The surface this binder covers is a long, mostly helical stretch of Mini-ribonuclease 3 from Natranaerobius, where leucines and aromatic rings lie among polar and charged side chains. The binder, an 86-residue minibinder, meets it with two helices.

The target sequence: MKAFEKTIEQKTKTGQFSPQSLAYLGDAVYELYVRLQSTATPYNSVSNLHENTVRLVSAPTQAVLLDKIYPKLTKEEQAIVRRGKNAKVHQPPKGVRYYEYRLATGFEALVGYLYLKEREDRIEELLINEVNRELSNEECK

The starting binder: GDDDDDDEEAFLEYLLHEITRTLKRIQFLYNKLLQALIELEQGGGDPELAARIARYRAIIARLREKLKALHAEFYEQLEKIAAADQ

Co-folded model of the target and the binder:
Amino acid sequence: MKAFEKTIEQKTKTGQFSPQSLAYLGDAVYELYVRLQSTATPYNSVSNLHENTVRLVSAPTQAVLLDKIYPKLTKEEQAIVRRGKNAKVHQPPKGVRYYEYRLATGFEALVGYLYLKEREDRIEELLINEVNRELSNEECK
Amino acid sequence: GDDDDDDEEAFLEYLLHEITRTLKRIQFLYNKLLQALIELEQGGGDPELAARIARYRAIIARLREKLKALHAEFYEQLEKIAAADQ
């Protein structure tokens, strides 16, 4: 384990890296990954690509993704998700259920945490197959 | 002990927020770039569109260099803290 990883774990545990800060970072990291994959996706599905991209970055989809990956998470990763879910949050966007918003915050906190630990390999391991499947999905009904 | 780490903590939080802000700027520009690439495919021989695409790519490149610098500073600070804890 690199020396800074222990420091990140400690500062996250003590709340200096708050769940809200981690989720804010994770929101940016996740959306960037989705947008980058969108620009690399084969051209023949451009209109579906845009719709799939918007869907992928939405709180309801993040909540579904979290449910899919949760059994693959370590206990440390699950703890980060719980802290994000339980973080003090503002009102959800219109049309987003409060439960989905809390799950999405947990998902984003996890992504932010892994990014700070330089574990982009772990982010890809958890998410990239589902992201690529959704971006390449033709004619979602 | 009685260490006052407030300045280090404030600087780390500043760098974390700057990293996040820079990532969000990059994400915004990739969204604009995707929209411009869609327009190009749909009928674009427009020189203004090609210029816009080139501009977005150039700005993204500069922001990626800024992000590299922010990461370097952030992890340098974390390594200093880790070394001090030994």

Binder helix 1 runs from target Q16 and F17, past Y24 and L32, to V46. Helix 2 covers target F4, T7 and I8, along with Y115 and L116. Each variant mutates the template, meaning the best design so far, and is compared with it. All structures and binding effects here are computed predictions, not measurements.

## Variant 1: H17→E

Q: Binder H17, on helix 1, only grazes target S21. Does H17→E improve binding over the template?

A: No, predicted binding is on a par. The glutamate finds no lasting partner, so the swap probably has little to lose or gain. The template stays.

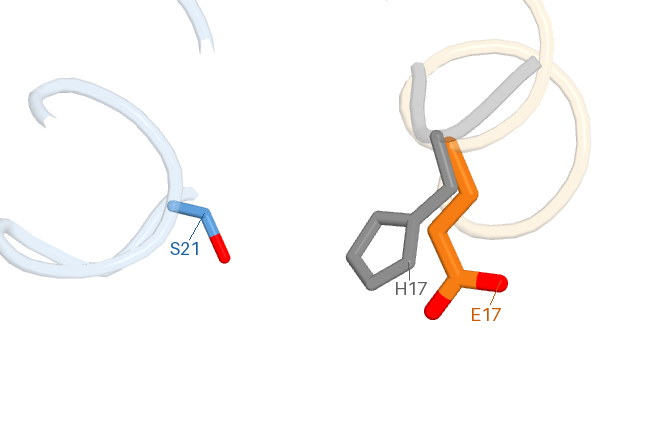
H17→E near target S21, with the old side chain gray, the new one orange and target residues blue. The close-ups each come from a single predicted structure, whose polar contacts are dashed; the discussion ignores those that don't recur across predictions.

## Variant 2: Y75→M

Q: On helix 2, binder Y75 rests against target F4, L116 and E118 and hydrogen-bonds to the L116 backbone. Is Y75→M worth making?

A: Probably not; binding is predicted to fall sharply, and the binder can no longer be placed reliably on the target. Methionine has neither the broad ring nor the hydroxyl, which suggests that tyrosine anchors this helix.

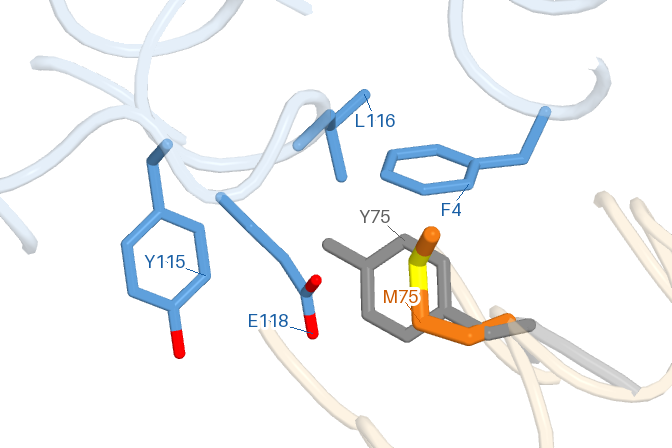
Y75→M with target F4, Y115, L116 and E118.

## Variant 3: I26→T and L78→W

Q: Binder I26 (helix 1) touches target L32, and binder L78 (helix 2) nestles against target F4, T7 and I8. Do I26→T and L78→W compromise recognition?

A: Yes, predicted recognition suffers badly, and no convincing bound arrangement emerges. Threonine offers less nonpolar surface and tryptophan may be too bulky, but either mutation could be responsible.

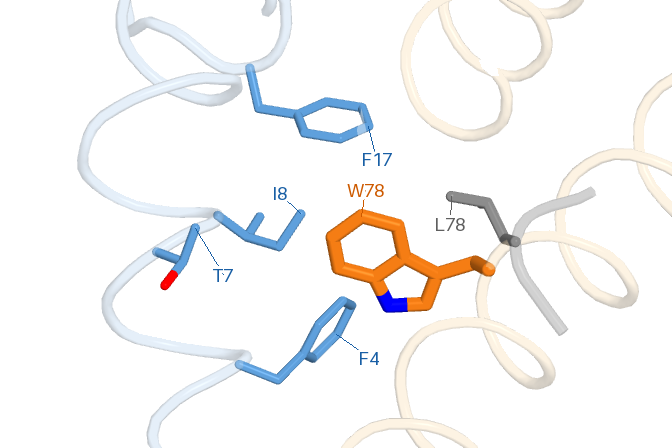
L78→W with target F4, T7, I8 and F17.

## Variant 4: N31→K

Q: Binder N31, on helix 1, lies against target R35 and hydrogen-bonds to it. Is N31→K expected to keep, gain or lose binding?

A: It is predicted to gain binding. Lysine still lies along target R35, but gives up the hydrogen bond and brings two positive charges together, so the contacts do not explain the gain. N31→K joins the template.

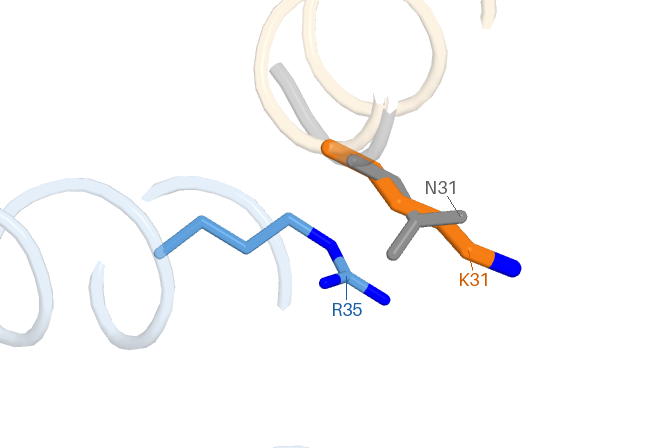
N31→K beside target R35.

## Variant 5: Q27→F and L78→F

Q: In this template, binder Q27 (helix 1) touches target E31 and L32 and hydrogen-bonds to R35, while binder L78 meets target F4, T7 and I8. Do Q27→F and L78→F improve binding?

A: No, predicted binding declines steeply, leaving the binder's placement uncertain. One ring replaces a polar group between charged neighbors, and the other may crowd leucine's niche. Their effects cannot be separated.

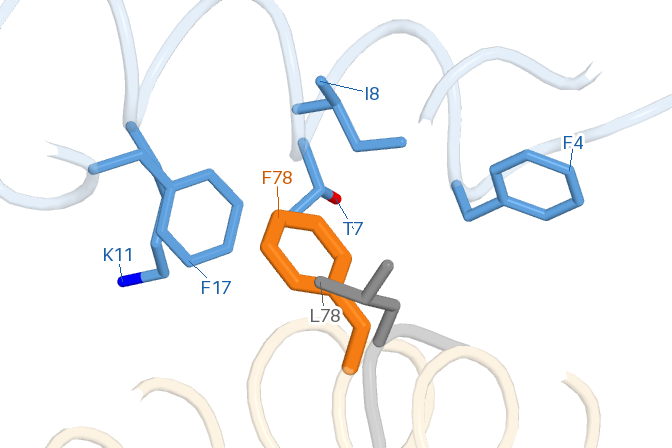
L78→F, laid onto the earlier design's pose, with target F4, T7, I8, K11 and F17.

## Variant 6: E41→K

Q: Binder E41, late in helix 1, leans on target Y43. Is E41→K worth it?

A: Probably, yes: a gain in binding is predicted. The lysine itself makes no steady contact, but binder Q35 now reaches target V46, and binder I38 adds target S45 and L49. The benefit may be indirect, with this end of the helix settling more closely. E41→K is carried forward.

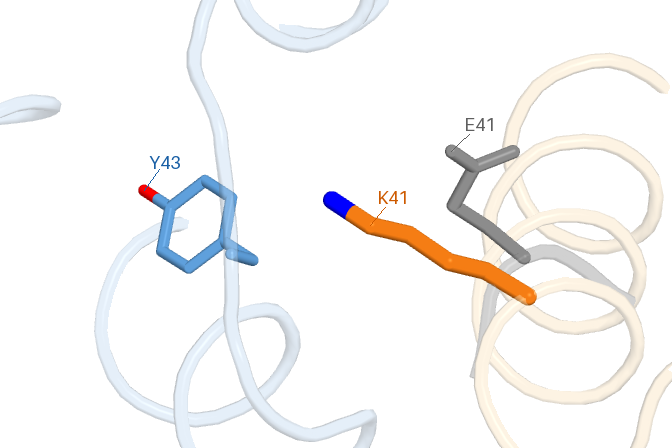
E41→K near target Y43.

## Variant 7: E9→L and L67→A

Q: Binder E9 (helix 1) just brushes target Q16, as binder L67 (helix 2) does target Y115. Do E9→L and L67→A compromise recognition?

A: Yes, severely, according to the prediction. The new leucine meets target K11 and Q16, while the alanine has no stable contact. Binder E13 gains hydrogen bonds to target S18 and S21, but binder L12 loses target K11 and binder L34 loses target R35. Helix 1 may have shifted, through either mutation.

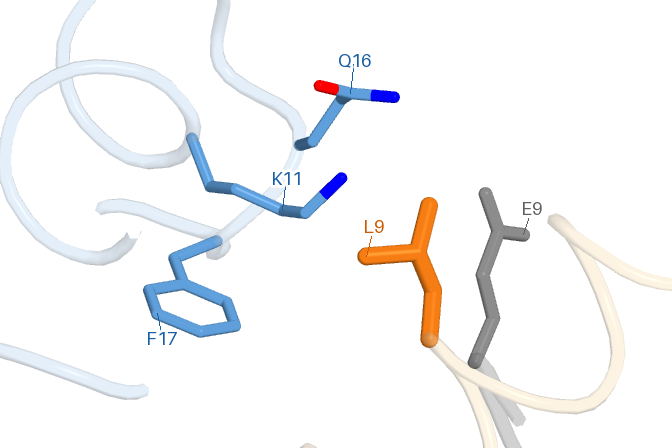
E9→L with target K11, Q16 and F17.

## Variant 8: E9→F and F74→W

Q: Binder E9 skims target Q16, and binder F74 (helix 2) sits against target F17 and L116. Should E9→F with F74→W keep, gain or lose binding?

A: A large loss is expected. The phenylalanine touches target K11, Q16 and F17, and the tryptophan adds target I8. However, binder L12, L16 and E79 lose target K11, F17 and F4, respectively. One or both larger side chains may displace useful neighbors, at a cost that new hydrogen bonds to target S21 do not repay.

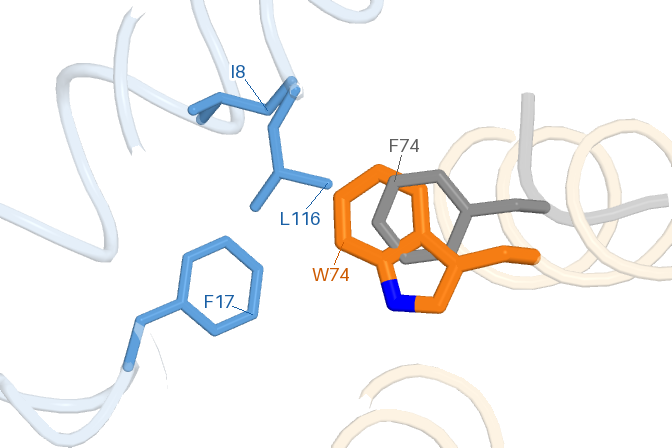
F74→W with target I8, F17 and L116.

## Variant 9: I19→W and L23→M

Q: On helix 1, binder I19 lightly touches target L25 and Y115, and binder L23 rests on that same tyrosine. Do I19→W and L23→M improve on the template?

A: No, predicted binding drops far, with no dependable model of the complex. Tryptophan may not fit in the middle of the interface, though losing the leucine could also matter.

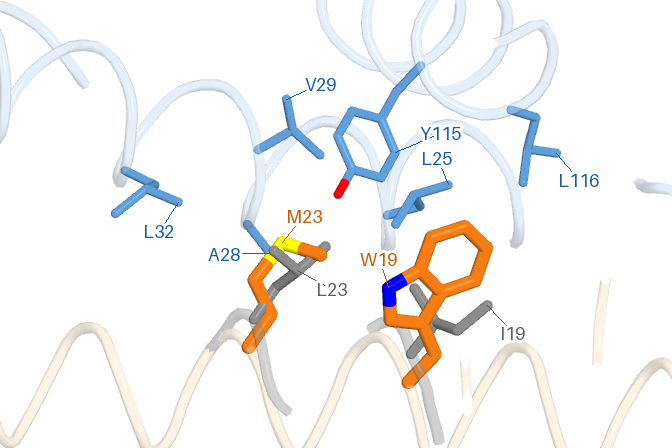
I19→W and L23→M with target L25, A28, V29, L32, Y115 and L116.

## Variant 10: R64→H and Y75→F

Q: Binder R64 (helix 2) grazes target L36, while binder Y75 contacts target F4 and E118 and hydrogen-bonds to the L116 backbone. Are R64→H and Y75→F worthwhile?

A: Probably not; much weaker binding is predicted. Histidine makes no lasting contact, and phenylalanine keeps the ring contacts without the hydrogen bond. Contacts along helix 1 also rearrange. The missing hydroxyl is a plausible cause, consistent with Y75→M, but is not tested alone.

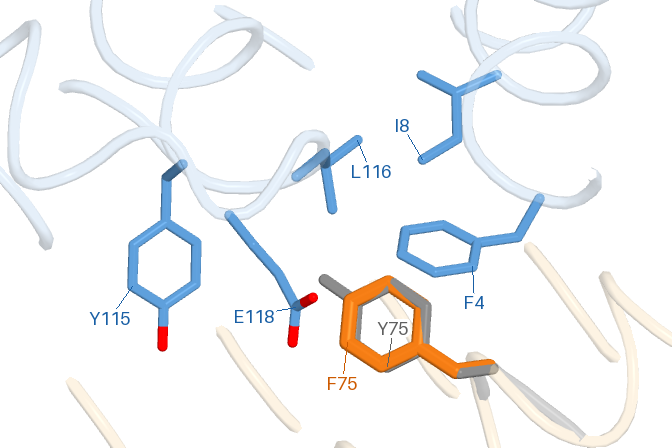
Y75→F with target F4, I8, Y115, L116 and E118.

## Variant 11: L34→N and L37→R

Q: On helix 1, binder L34 lies against target R35, S38 and T39, while binder L37 has no regular partner. Do L34→N and L37→R compromise recognition?

A: No, predicted recognition improves. Asparagine hydrogen-bonds to target T39 and the R35 backbone, while arginine only brushes T39. A small amide seems to suit these polar groups, although the credit belongs to the pair. Both mutations enter the template.

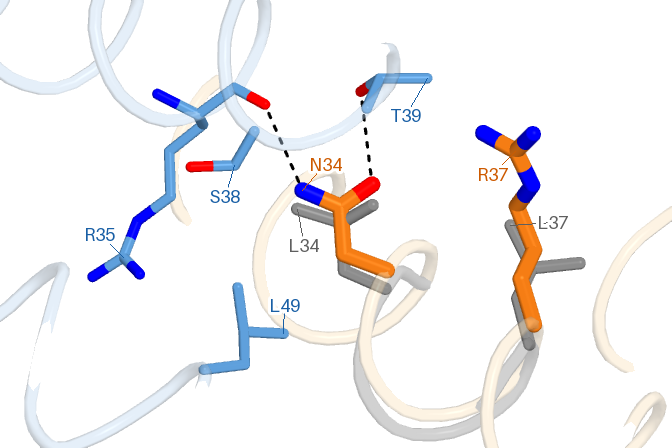
L34→N and L37→R with target R35, S38, T39 and L49.

## Variant 12: L78→E

Q: Binder L78 still sits among target F4, T7 and I8. Is L78→E likely to keep, gain or lose binding?

A: It is predicted to lose binding. Glutamate instead touches target K13 and hydrogen-bonds to T14, and binder Y75 loses target F4. The new polar bonds apparently cannot make up for leaving a largely hydrophobic patch.

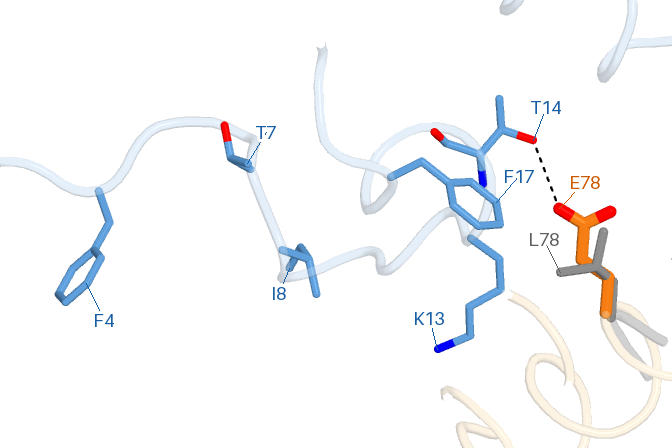
L78→E with target F4, T7, I8, K13, T14 and F17.

## Variant 13: H17→E

Q: Binder H17 now rests against target Y24. Does H17→E improve binding in this template?

A: No, computed binding is again about level. Glutamate has no persistent contact, which suggests that the histidine's touch on target Y24 adds little. The template keeps histidine.

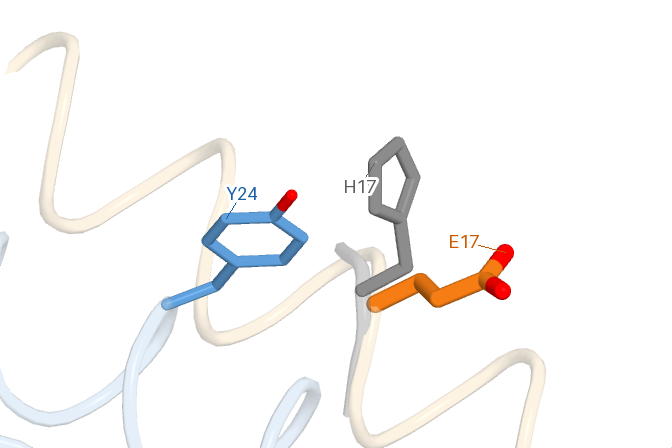
H17→E near target Y24.

## Variant 14: Y30→R and K31→R

Q: On helix 1, binder Y30 covers target L32 and L36, and binder K31 lies along target R35. Are Y30→R and K31→R worth making?

A: Probably not; binding is predicted to fall a long way. Binder R30 scarcely reaches the leucines, binder R31 keeps the like charge near target R35 without the packing, and binder N34 loses its bond to target T39. Uncovering the leucines is a likely cost, though both mutations may contribute.

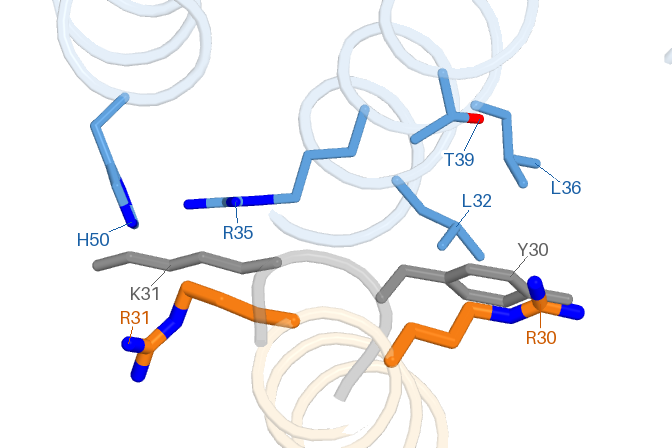
Y30→R and K31→R with target L32, R35, L36, T39 and H50.

## Variant 15: E79→S

Q: Binder E79, on helix 2, leans against target F4. Does E79→S compromise recognition?

A: No, recognition is predicted to be essentially unaffected. Serine only skims target F4, and binder L12 loses target F17, so both contacts look dispensable here. The mutation is not kept.

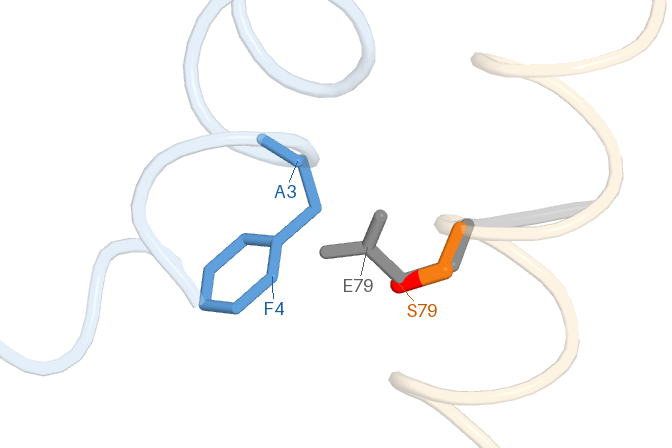
E79→S with target A3 and F4.

## Variant 16: Q27→H and Y75→M

Q: Binder Q27 touches target E31 and L32, and binder Y75 holds target F4, E118 and the L116 backbone. Should Q27→H with Y75→M keep, gain or lose binding?

A: A heavy loss is expected. Histidine adds a hydrogen bond to target E31 and contact with R35. Methionine touches target F4 and I8 but lacks the backbone bond, and binder N34, Q35 and I38 also shed contacts. Y75→M is the main suspect, given its earlier result alone.

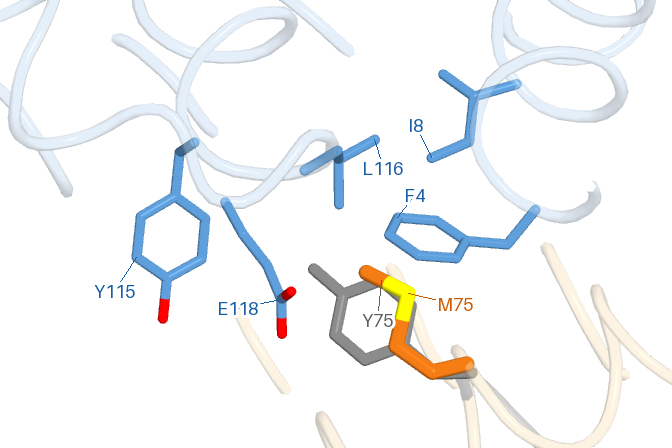
Y75→M with target F4, I8, Y115, L116 and E118.

## Variant 17: H71→K

Q: Binder H71, on helix 2, sits against target Y115 and hydrogen-bonds to it. Does H71→K improve binding?

A: No, modelled binding is comparable. Lysine preserves both interactions, which is probably why it can stand in for histidine. The template is unchanged.

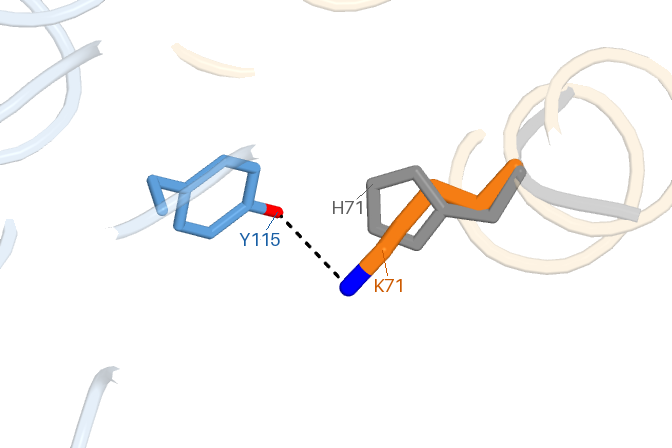
H71→K beside target Y115.

## Variant 18: I38→H and L67→E

Q: Binder I38 (helix 1) fits against target S45, V46 and L49, and binder L67 grazes target Y115. Are I38→H and L67→E worth it?

A: Probably not; a steep fall in binding is predicted. Glutamate hydrogen-bonds to target Y115, but histidine retains only target V46, and binder Q35 and Q42 lose their holds on target V46 and N44. This end of helix 1 may loosen, although a new charge at binder position 67 could also be costly.

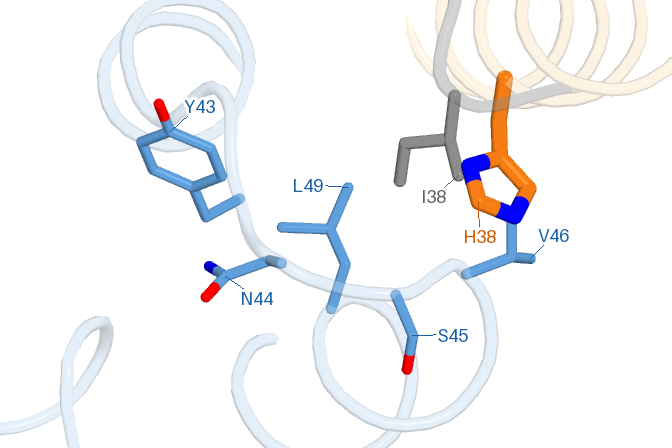
I38→H with target Y43, N44, S45, V46 and L49.

## Variant 19: L78→I

Q: Binder L78 contacts target F4, T7 and I8. Does L78→I compromise recognition?

A: No, predicted recognition is about the same. Isoleucine keeps those partners, and binder F74 picks up target I8. An aliphatic side chain of the same size seems sufficient. The template retains leucine.

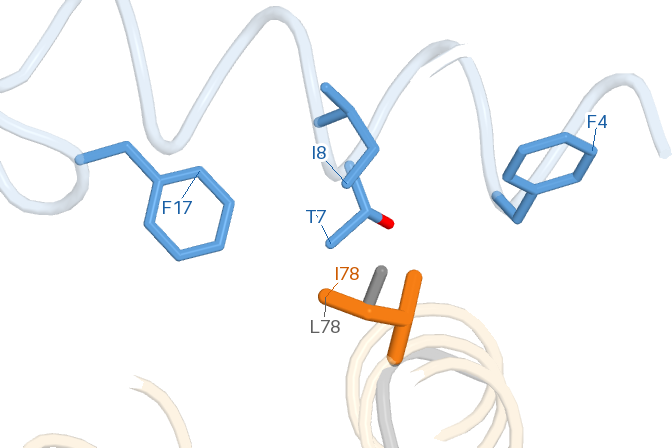
L78→I with target F4, T7, I8 and F17.

## The final design

The best design overall is variant 11, carrying N31→K, L34→N, L37→R and E41→K, all on helix 1. It is predicted to bind far better than the start, and its interface is modelled with confidence.

Its sequence: GDDDDDDEEAFLEYLLHEITRTLKRIQFLYKKLNQARIELKQGGGDPELAARIARYRAIIARLREKLKALHAEFYEQLEKIAAADQ

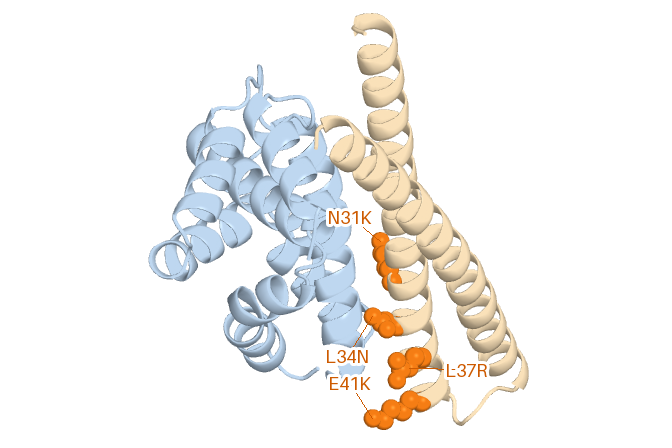
The final complex, with the target pale blue, the binder pale orange and side chains that differ from the start as orange spheres.

## What this target wants

On binder helix 2, the predictions favor tyrosine at 75, with a ring for target F4 and a hydroxyl for the target L116 backbone. Position 78 suits leucine or isoleucine against target F4, T7 and I8. Histidine or lysine at 71 can hydrogen-bond to target Y115, and 79 tolerates serine.

On helix 1, they favor lysine at 31 and 41, and asparagine at 34, bonding to target R35 and T39, together with arginine at 37. Position 17 accepts histidine or glutamate. Binder K24 forms a salt bridge with target D27, but its importance is untested.

The nonpolar contacts of binder L23, I26, Y30, I38 and F74 look worth preserving, though that evidence comes only from paired mutations. The predictions argue against replacing binder Y75 or putting glutamate at 78 and, less directly, against larger aromatics at 19, 27, 74 and 78. They also warn against gaining a hydrogen bond at the expense of established packing.